Eighteen residues need not be named to describe a binder, so this one is simply a nanobody against a BapA prefix-like domain

Its target is the BapA prefix-like domain-containing protein from the Acinetobacter calcoaceticus/baumannii complex.

Target sequence: MVQVSLMANNASKNNTVDINVGQTKNIVVNPKEVAKIDINPEKISSITREGNSAIVHLKDGTEIVLENYFISENPQILFK

Starting nanobody: EVQLVESGGGLVQAGGSLRLSCVASGITIKGKEMAWYRQPPGNERDWVATIIRIFGMYADSVKGRFTVSRDNAKNTLYLQMNSLEPEDTATYYCWDSKNRIWGQGTLVTVSS

Modelled complex:
């Protein structure tokens, strides 16, 4: 299970998404949000780009699709 | 104070190579998202490459020719540019996503 939190600058509210092992999950990142993927980076196989999305590929087959990442005002991905 | 300083630009013939450097001061770049952008004359700034940890991502136009890397001991980001084409002519900027800081830029001119 992988948790992704979307954090806005005002930090009063974080949206979280839980992702099961082997799942492909599409998560829209709003322009001022930063995504935190609550995993050890050693579990990452690769990070790739498709269109404006960043796709984080985990070694266990899980794929986290951060939609609009490359058109974000603050493109950043945080890890544990 | 946080500062990014690019260097290594210049005039090069098509098919040639250059390595750009971006030296960071006031911050540590280890493990952080850093990027290269370029601005061709009279055009908007375009994304070139991003490094997150050890993972490099590249624009389609430079994939296979450019390699982003870093030397944590020197606090320096690199862009190795091979098989340069006239379309690669631009001012190249490094970018620090965490601190939202651009460097001053280094001009690369590729002639035929």
């Amino acid at each position: 299970m992988v948790q992704v939190s979307l954090m806005a600058n005002n930090a009063s509210k974080n949206n979280t998404v839980d992702i099961n092992v082997g799942q492909t999950k599409n998560i829209v990142v709003n322009p001022k949000e930063v995504a935190k993927i609550d995993i050890n980076p050693e579990k990452i196989s690769s990070i790739t780009r498709e269109g404006n999305s960043a796709i984080v590929h985990l070694k266990d087959g899980t794929e986290i699709v951060l939609e609009n990442y490359f058109i974000s005002e603050n493109p950043q991905i945080l890890f544990k | 104070e946080v500062q990014l300083v690019e260097s290594g630009g210049g005039l090069v013939q098509a098919g040639g190579s250059l390595r750009l450097s971006c030296v960071a001061s006031g911050i540590t770049i280890k493990g952080k998202e850093m990027a290269w952008y370029r601005q061709p004359p009279g055009n908007e700034r375009d994304w070139v490459a991003t490094i997150i940890r050890i993972f490099g991502m590249y624009a389609d136009s430079v994939k296979g020719r450019f390699t982003v890397s870093r030397d944590n001991a020197k606090n320096t980001l690199y862009l190795q540019m091979n098989s340069l084409e006239p379309e690669d002519t631009a001012t190249y900027y490094c970018w620090d996503s965490k601190n939202r800081i651009w460097g001053q830029g280094t001009l690369v001119t590729v002639s035929s």

Every structure and outcome here came from a model's prediction, and none was measured in an experiment.

The first step was E33T, in the binder's CDR1 (numbering is sequential along each chain), and the predicted outcome was a loss. Glu33 had hydrogen-bonded to the target's Tyr69, whereas the variant could not be placed reliably on the target. Threonine is short and uncharged, and may have been unable to replace that bond.

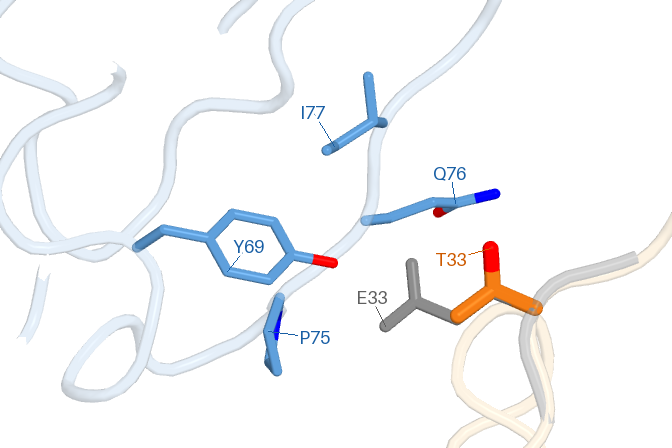
E33T laid onto the earlier pose near target Tyr69 and Gln76, with the old side chain gray, the new one orange and target residues blue. Only one of the repeated predictions is pictured each time, with dashes for its possible hydrogen bonds; the description keeps to bonds found in a majority of the models.

With G31D+R53D, the binder was predicted to bind less tightly. Gly31 in CDR1 had made no steady contact, while Arg53 in CDR2 had rested against the target's Pro41. No dependable pose emerged. A carboxylate is a poor partner for a proline ring, but either swap could have been responsible.

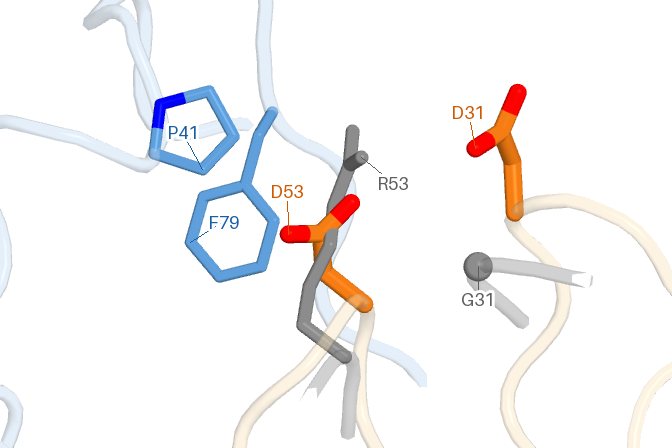
G31D+R53D, with target Pro41 and Phe79.

Next came R100K in CDR3, predicted to do little to binding. Arg100 had grazed the target's Asn74, and lysine only brushed Ser72, Glu73 and Pro75. Trading one positive side chain for another at the fringe apparently mattered little, and the starting design remained the incumbent.

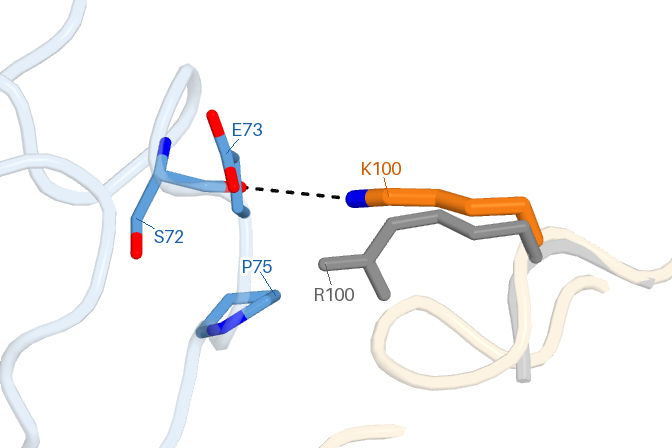
R100K beside target Ser72, Glu73 and Pro75, with the old binder laid onto the new pose.

For I52T+F55I, both in CDR2, the computed outcome was a loss. Ile52 had packed against the target's Ile47, Ile77 and Phe79, and Phe55 had lain along Ile44 through Ile47. The variant found no convincing position. Both swaps removed nonpolar surface from a largely greasy patch, a plausible shared cause.

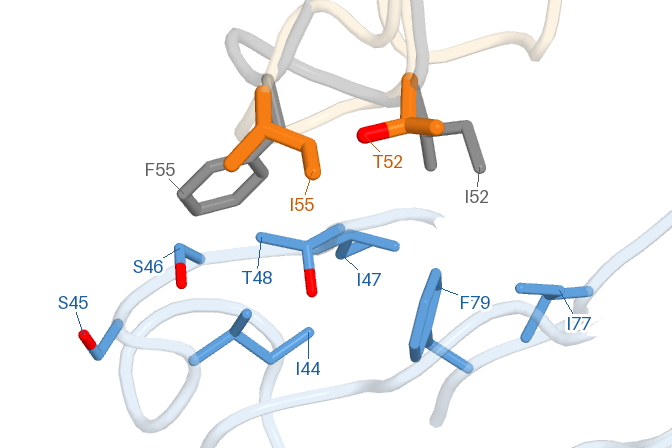
I52T+F55I laid onto the earlier pose, with target Ile44 through Thr48, Ile77 and Phe79.

With E33Q+R100S, the modelled binder held the target less tightly. Glu33's bond to target Tyr69 and Arg100's light touch on Asn74 gave way to an uncertain pose. Glutamine keeps glutamate's length without its charge, so the charge may have mattered, though the second swap clouds that reading.

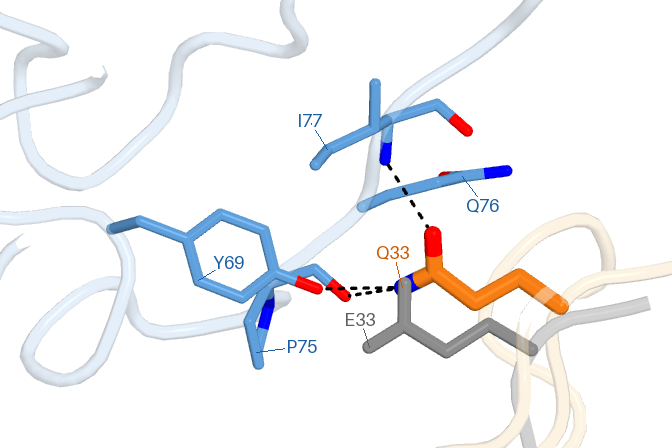
E33Q, with target Tyr69, Pro75, Gln76 and Ile77.

R53K was predicted to reduce binding. Arginine had packed on the target's Pro41, but with lysine the complex was poorly defined. Since both are positive, the inference is that arginine's broad, flat tip offered something that charge alone did not.

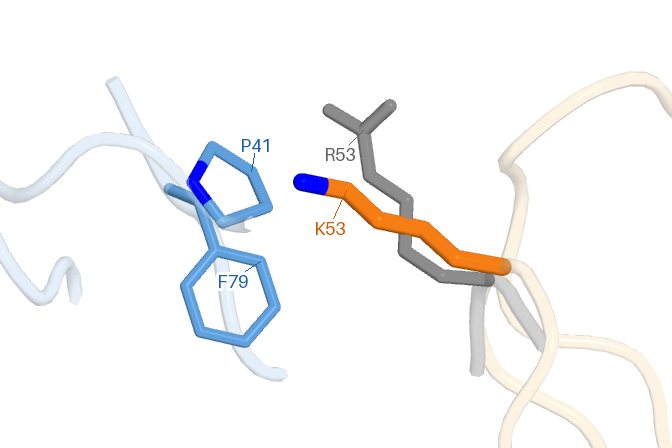
R53K laid onto the earlier pose, with target Pro41 and Phe79.

The predicted outcome of S97G, in CDR3, was a loss. Ser97 had only skimmed the target's Asn74 and Pro75, yet the glycine variant had no trustworthy pose. Glycine removes the hydroxyl and can loosen a loop, but such faint contacts explain little.

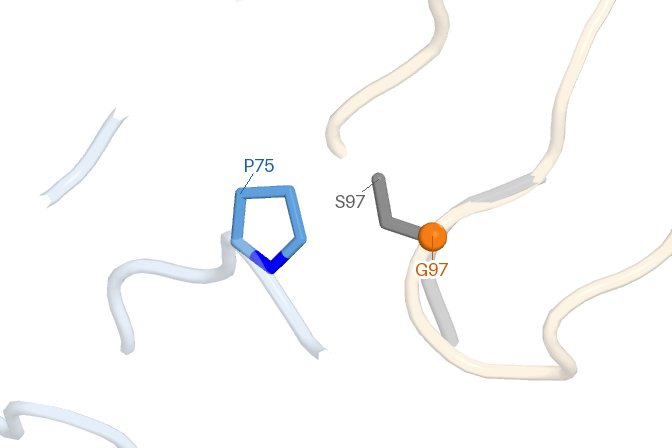
S97G laid onto the earlier pose, with target Pro75.

With S97D, the binder was also expected to bind less tightly. This put a negative charge where serine had approached the target's Asn74 and Pro75, and the placement became unreliable. The charge or the added bulk may have fitted poorly in this design.

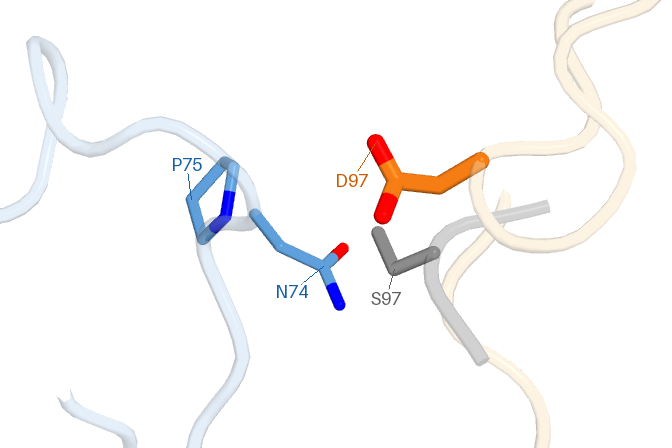
S97D, with target Asn74 and Pro75.

The prediction for S97E was reduced binding. Glutamate carries the same charge on a longer arm, and serine's glancing contact with that target loop again gave way to an unresolved complex. Extra reach did not help the starting design.

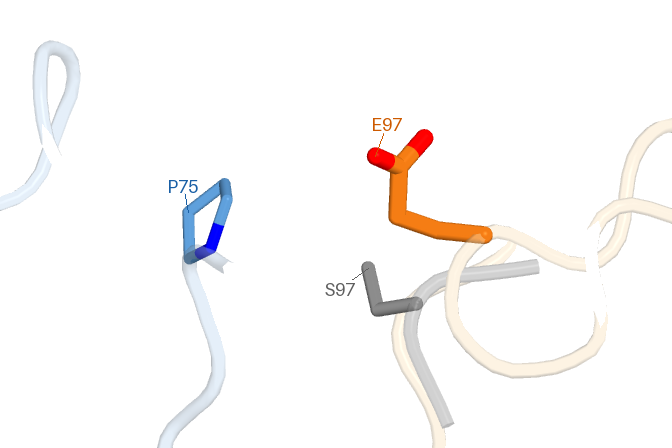
S97E, with target Pro75.

For I52L, the computed result was a loss. Isoleucine had nestled among the target's Ile47, Ile77 and Phe79, whereas leucine yielded no credible pose. The two have the same size and similar greasiness but branch differently, which suggests that this spot was sensitive to shape.

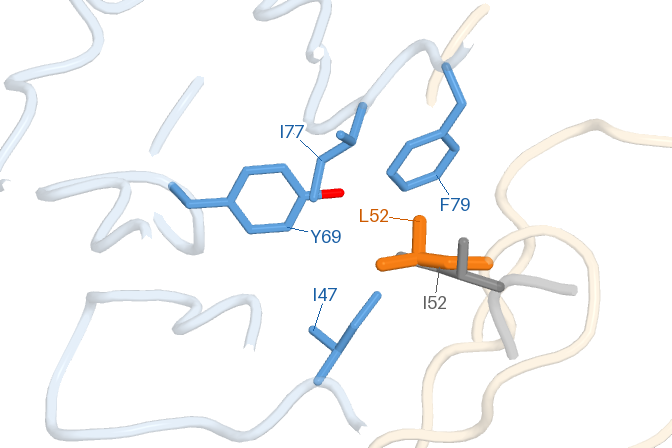
I52L, with target Ile47, Tyr69, Ile77 and Phe79.

With F55I alone, predicted binding was weaker. Phenylalanine had covered the target's Ile44, Ser45, Ser46 and Ile47, and without it the binder could not be positioned with confidence. A flat ring probably spanned this stretch of strand better than a smaller, branched side chain could.

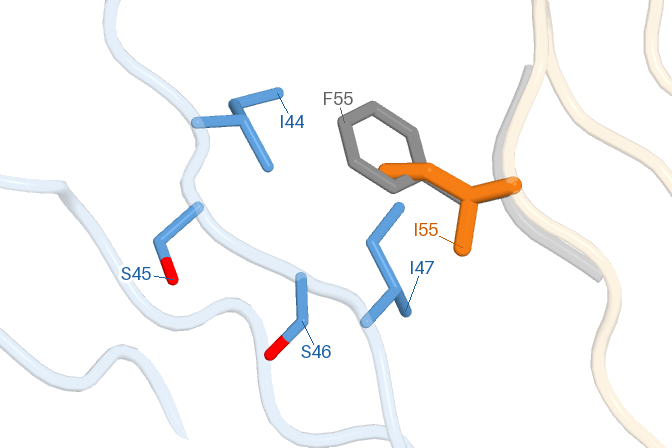
F55I laid onto the earlier pose, with target Ile44 through Ile47.

The next step, E33D, was predicted to enhance binding greatly. Glutamate had bonded only to the target's Tyr69. Aspartate kept that bond, added others to Gln76 and the backbone of Ile77, and packed against Tyr69 and Gln76. A backbone hydrogen bond also linked it to Gln76.

Elsewhere, the binder's Gly31 gained a backbone hydrogen bond with Gln76, Met57 met target Phe70, and Ser97 settled against Pro75. A carboxylate on a shorter arm seems to have let CDR1 sit closer to the target, a combination that neither threonine nor glutamine offered. E33D became the incumbent.

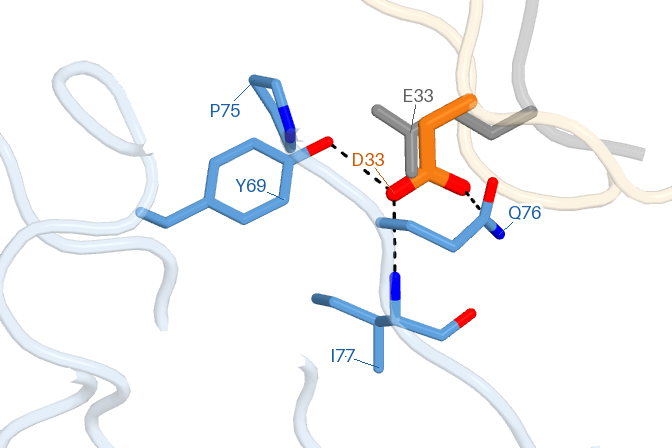
E33D, with target Tyr69, Pro75, Gln76 and Ile77.

The predicted outcome of R53Y was an improvement, and it was carried forward. In the incumbent, Arg53 packed on the target's Pro41 and Phe79, and tyrosine kept both partners. Aromatic rings sit well against proline and phenylalanine, and a preference for a flat surface would also fit the earlier trouble with lysine and aspartate. Nearby, binder Thr50 gained contact with target Phe70 as Met57 lost it, and Phe55 picked up Ser45.

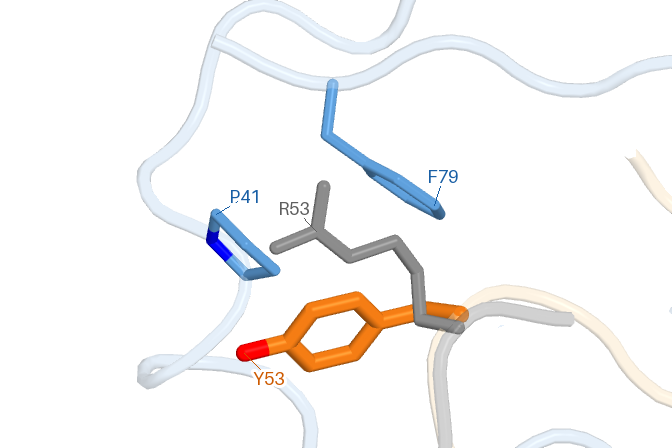
R53Y, with target Pro41 and Phe79.

With K32S in CDR1, the binder was predicted to bind more tightly, and this swap joined the incumbent too. Lysine and serine each made only a glancing contact with the target's Gln76, while binder Lys98 stopped packing on Asn74. The contacts do not account for the gain.

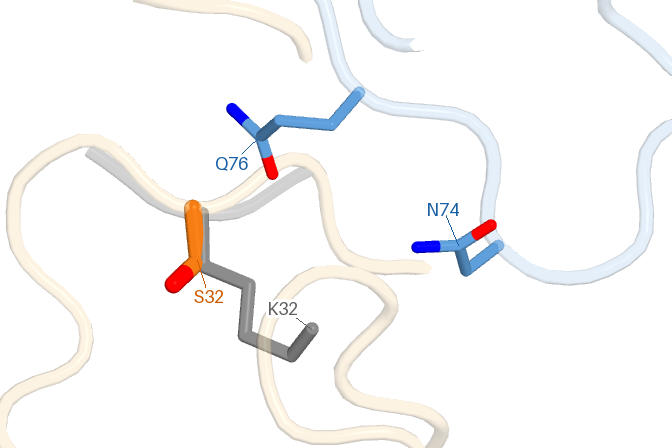
K32S, with target Asn74 and Gln76.

K98H, in CDR3, was predicted to reduce binding sharply. Lys98 had just reached the target's Gln76, whereas histidine packed against it and formed a backbone hydrogen bond with it. Meanwhile, binder Gly31 and Asp33 lost their hydrogen bonds to that same residue. Histidine appears to have won Gln76 at the expense of CDR1's more valuable hold, and the incumbent stayed.

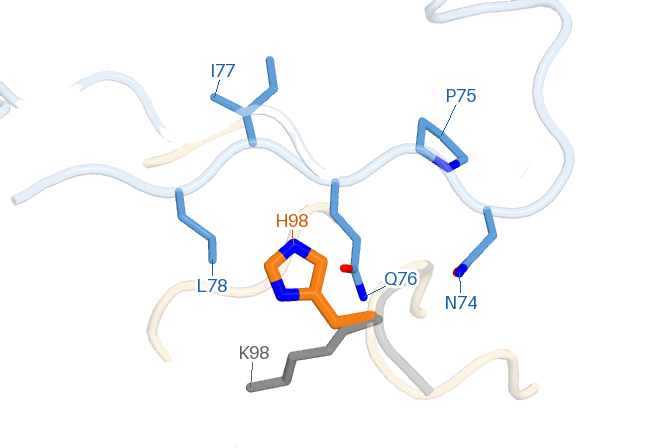
K98H, with target Asn74 through Leu78.

For S97T, the modelled outcome was a loss. In the incumbent, Ser97 both packed on the target's Pro75 and hydrogen-bonded to its backbone. Threonine kept the packing but not the bond, perhaps because its extra methyl group turned the hydroxyl away.

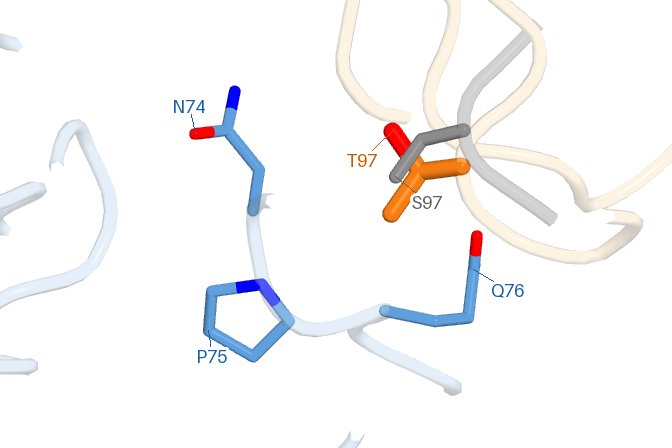
S97T, with target Asn74, Pro75 and Gln76.

With S32K+M57V, the binder was expected to bind more tightly, and the pair became the incumbent. The restored Lys32 still only grazed the target's Gln76. In CDR2, Met57 had touched target Ile47 and Thr48, and valine extended that contact to Arg49 and Phe70. Binder Ser97 and Lys98 gained hydrogen bonds with Asn74, and Lys98 packed on it again, while the Thr50 contact with Phe70 and the Phe55 contact with Ser45 disappeared.

The swaps came together, but the result differed from the earlier R53Y incumbent only by Val57 and was predicted to surpass it. That points to valine, whose compact, branched shape may have seated better on the target's strand than flexible methionine.

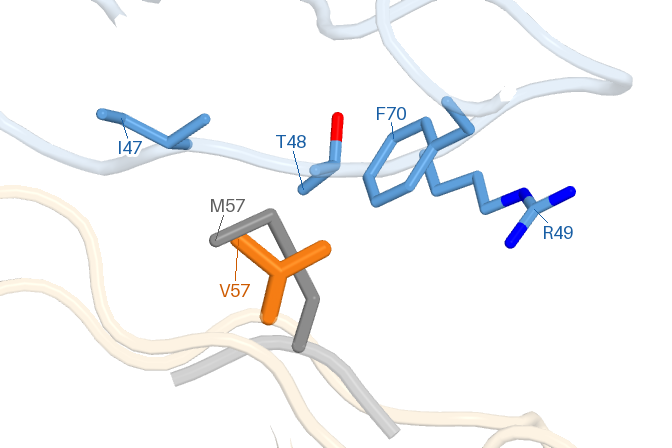
M57V, with target Ile47, Thr48, Arg49 and Phe70.

Tried on this incumbent, S97E left predicted binding about the same and was not kept. Serine's hydrogen bond to the target's Asn74 was replaced by glutamate packing on Pro75. Binder Lys98 lost its backbone bond with Asn74, while Asp33 gained packing on Tyr69. The same swap had hurt the starting design, so the stronger contacts elsewhere may have made this position more forgiving.

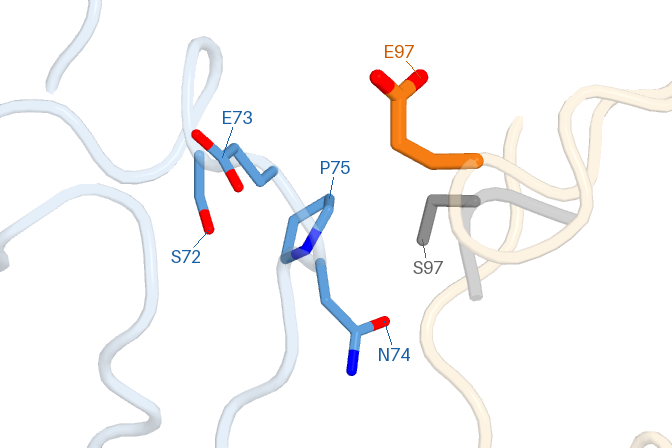
S97E, with target Ser72 through Pro75.

The best design overall carried E33D+R53Y+M57V. It was predicted to bind far better than the start, with a confidently modelled interface.

Final nanobody: EVQLVESGGGLVQAGGSLRLSCVASGITIKGKDMAWYRQPPGNERDWVATIIYIFGVYADSVKGRFTVSRDNAKNTLYLQMNSLEPEDTATYYCWDSKNRIWGQGTLVTVSS

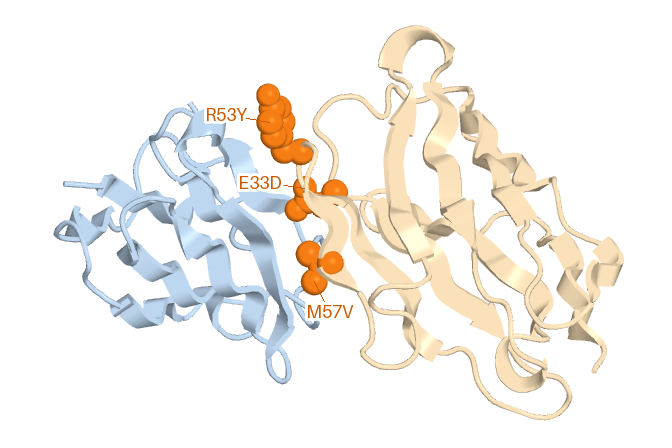
The final complex, with the target pale blue, the binder pale orange and the side chains that differ from the start as orange spheres.

The predictions favor a binder that pairs a polar anchor with a fitted nonpolar surface. The anchor is a short acidic side chain, binder Asp33, bonding to the target's Tyr69, Gln76 and Ile77 backbone with support from Gly31. The nonpolar surface comes from Ile52 against target Ile47, Tyr69, Ile77 and Phe79, an aromatic Tyr53 against Pro41 and Phe79, and the Phe55 ring along Ile44, Ser46 and Ile47. A compact Val57 covers Ile47 through Arg49 and joins framework Trp47 against Arg49 and Phe70. In CDR3, Ser97 and Lys98 hold the target's Asn74.

The predictions argue against giving up the acid at binder position 33, reshaping Ile52, removing the ring at 55, placing lysine at 53, or introducing a residue at 98 that competes with CDR1 for Gln76. No replacement improved on serine at 97, although glutamate was tolerated once the rest of the interface was in place.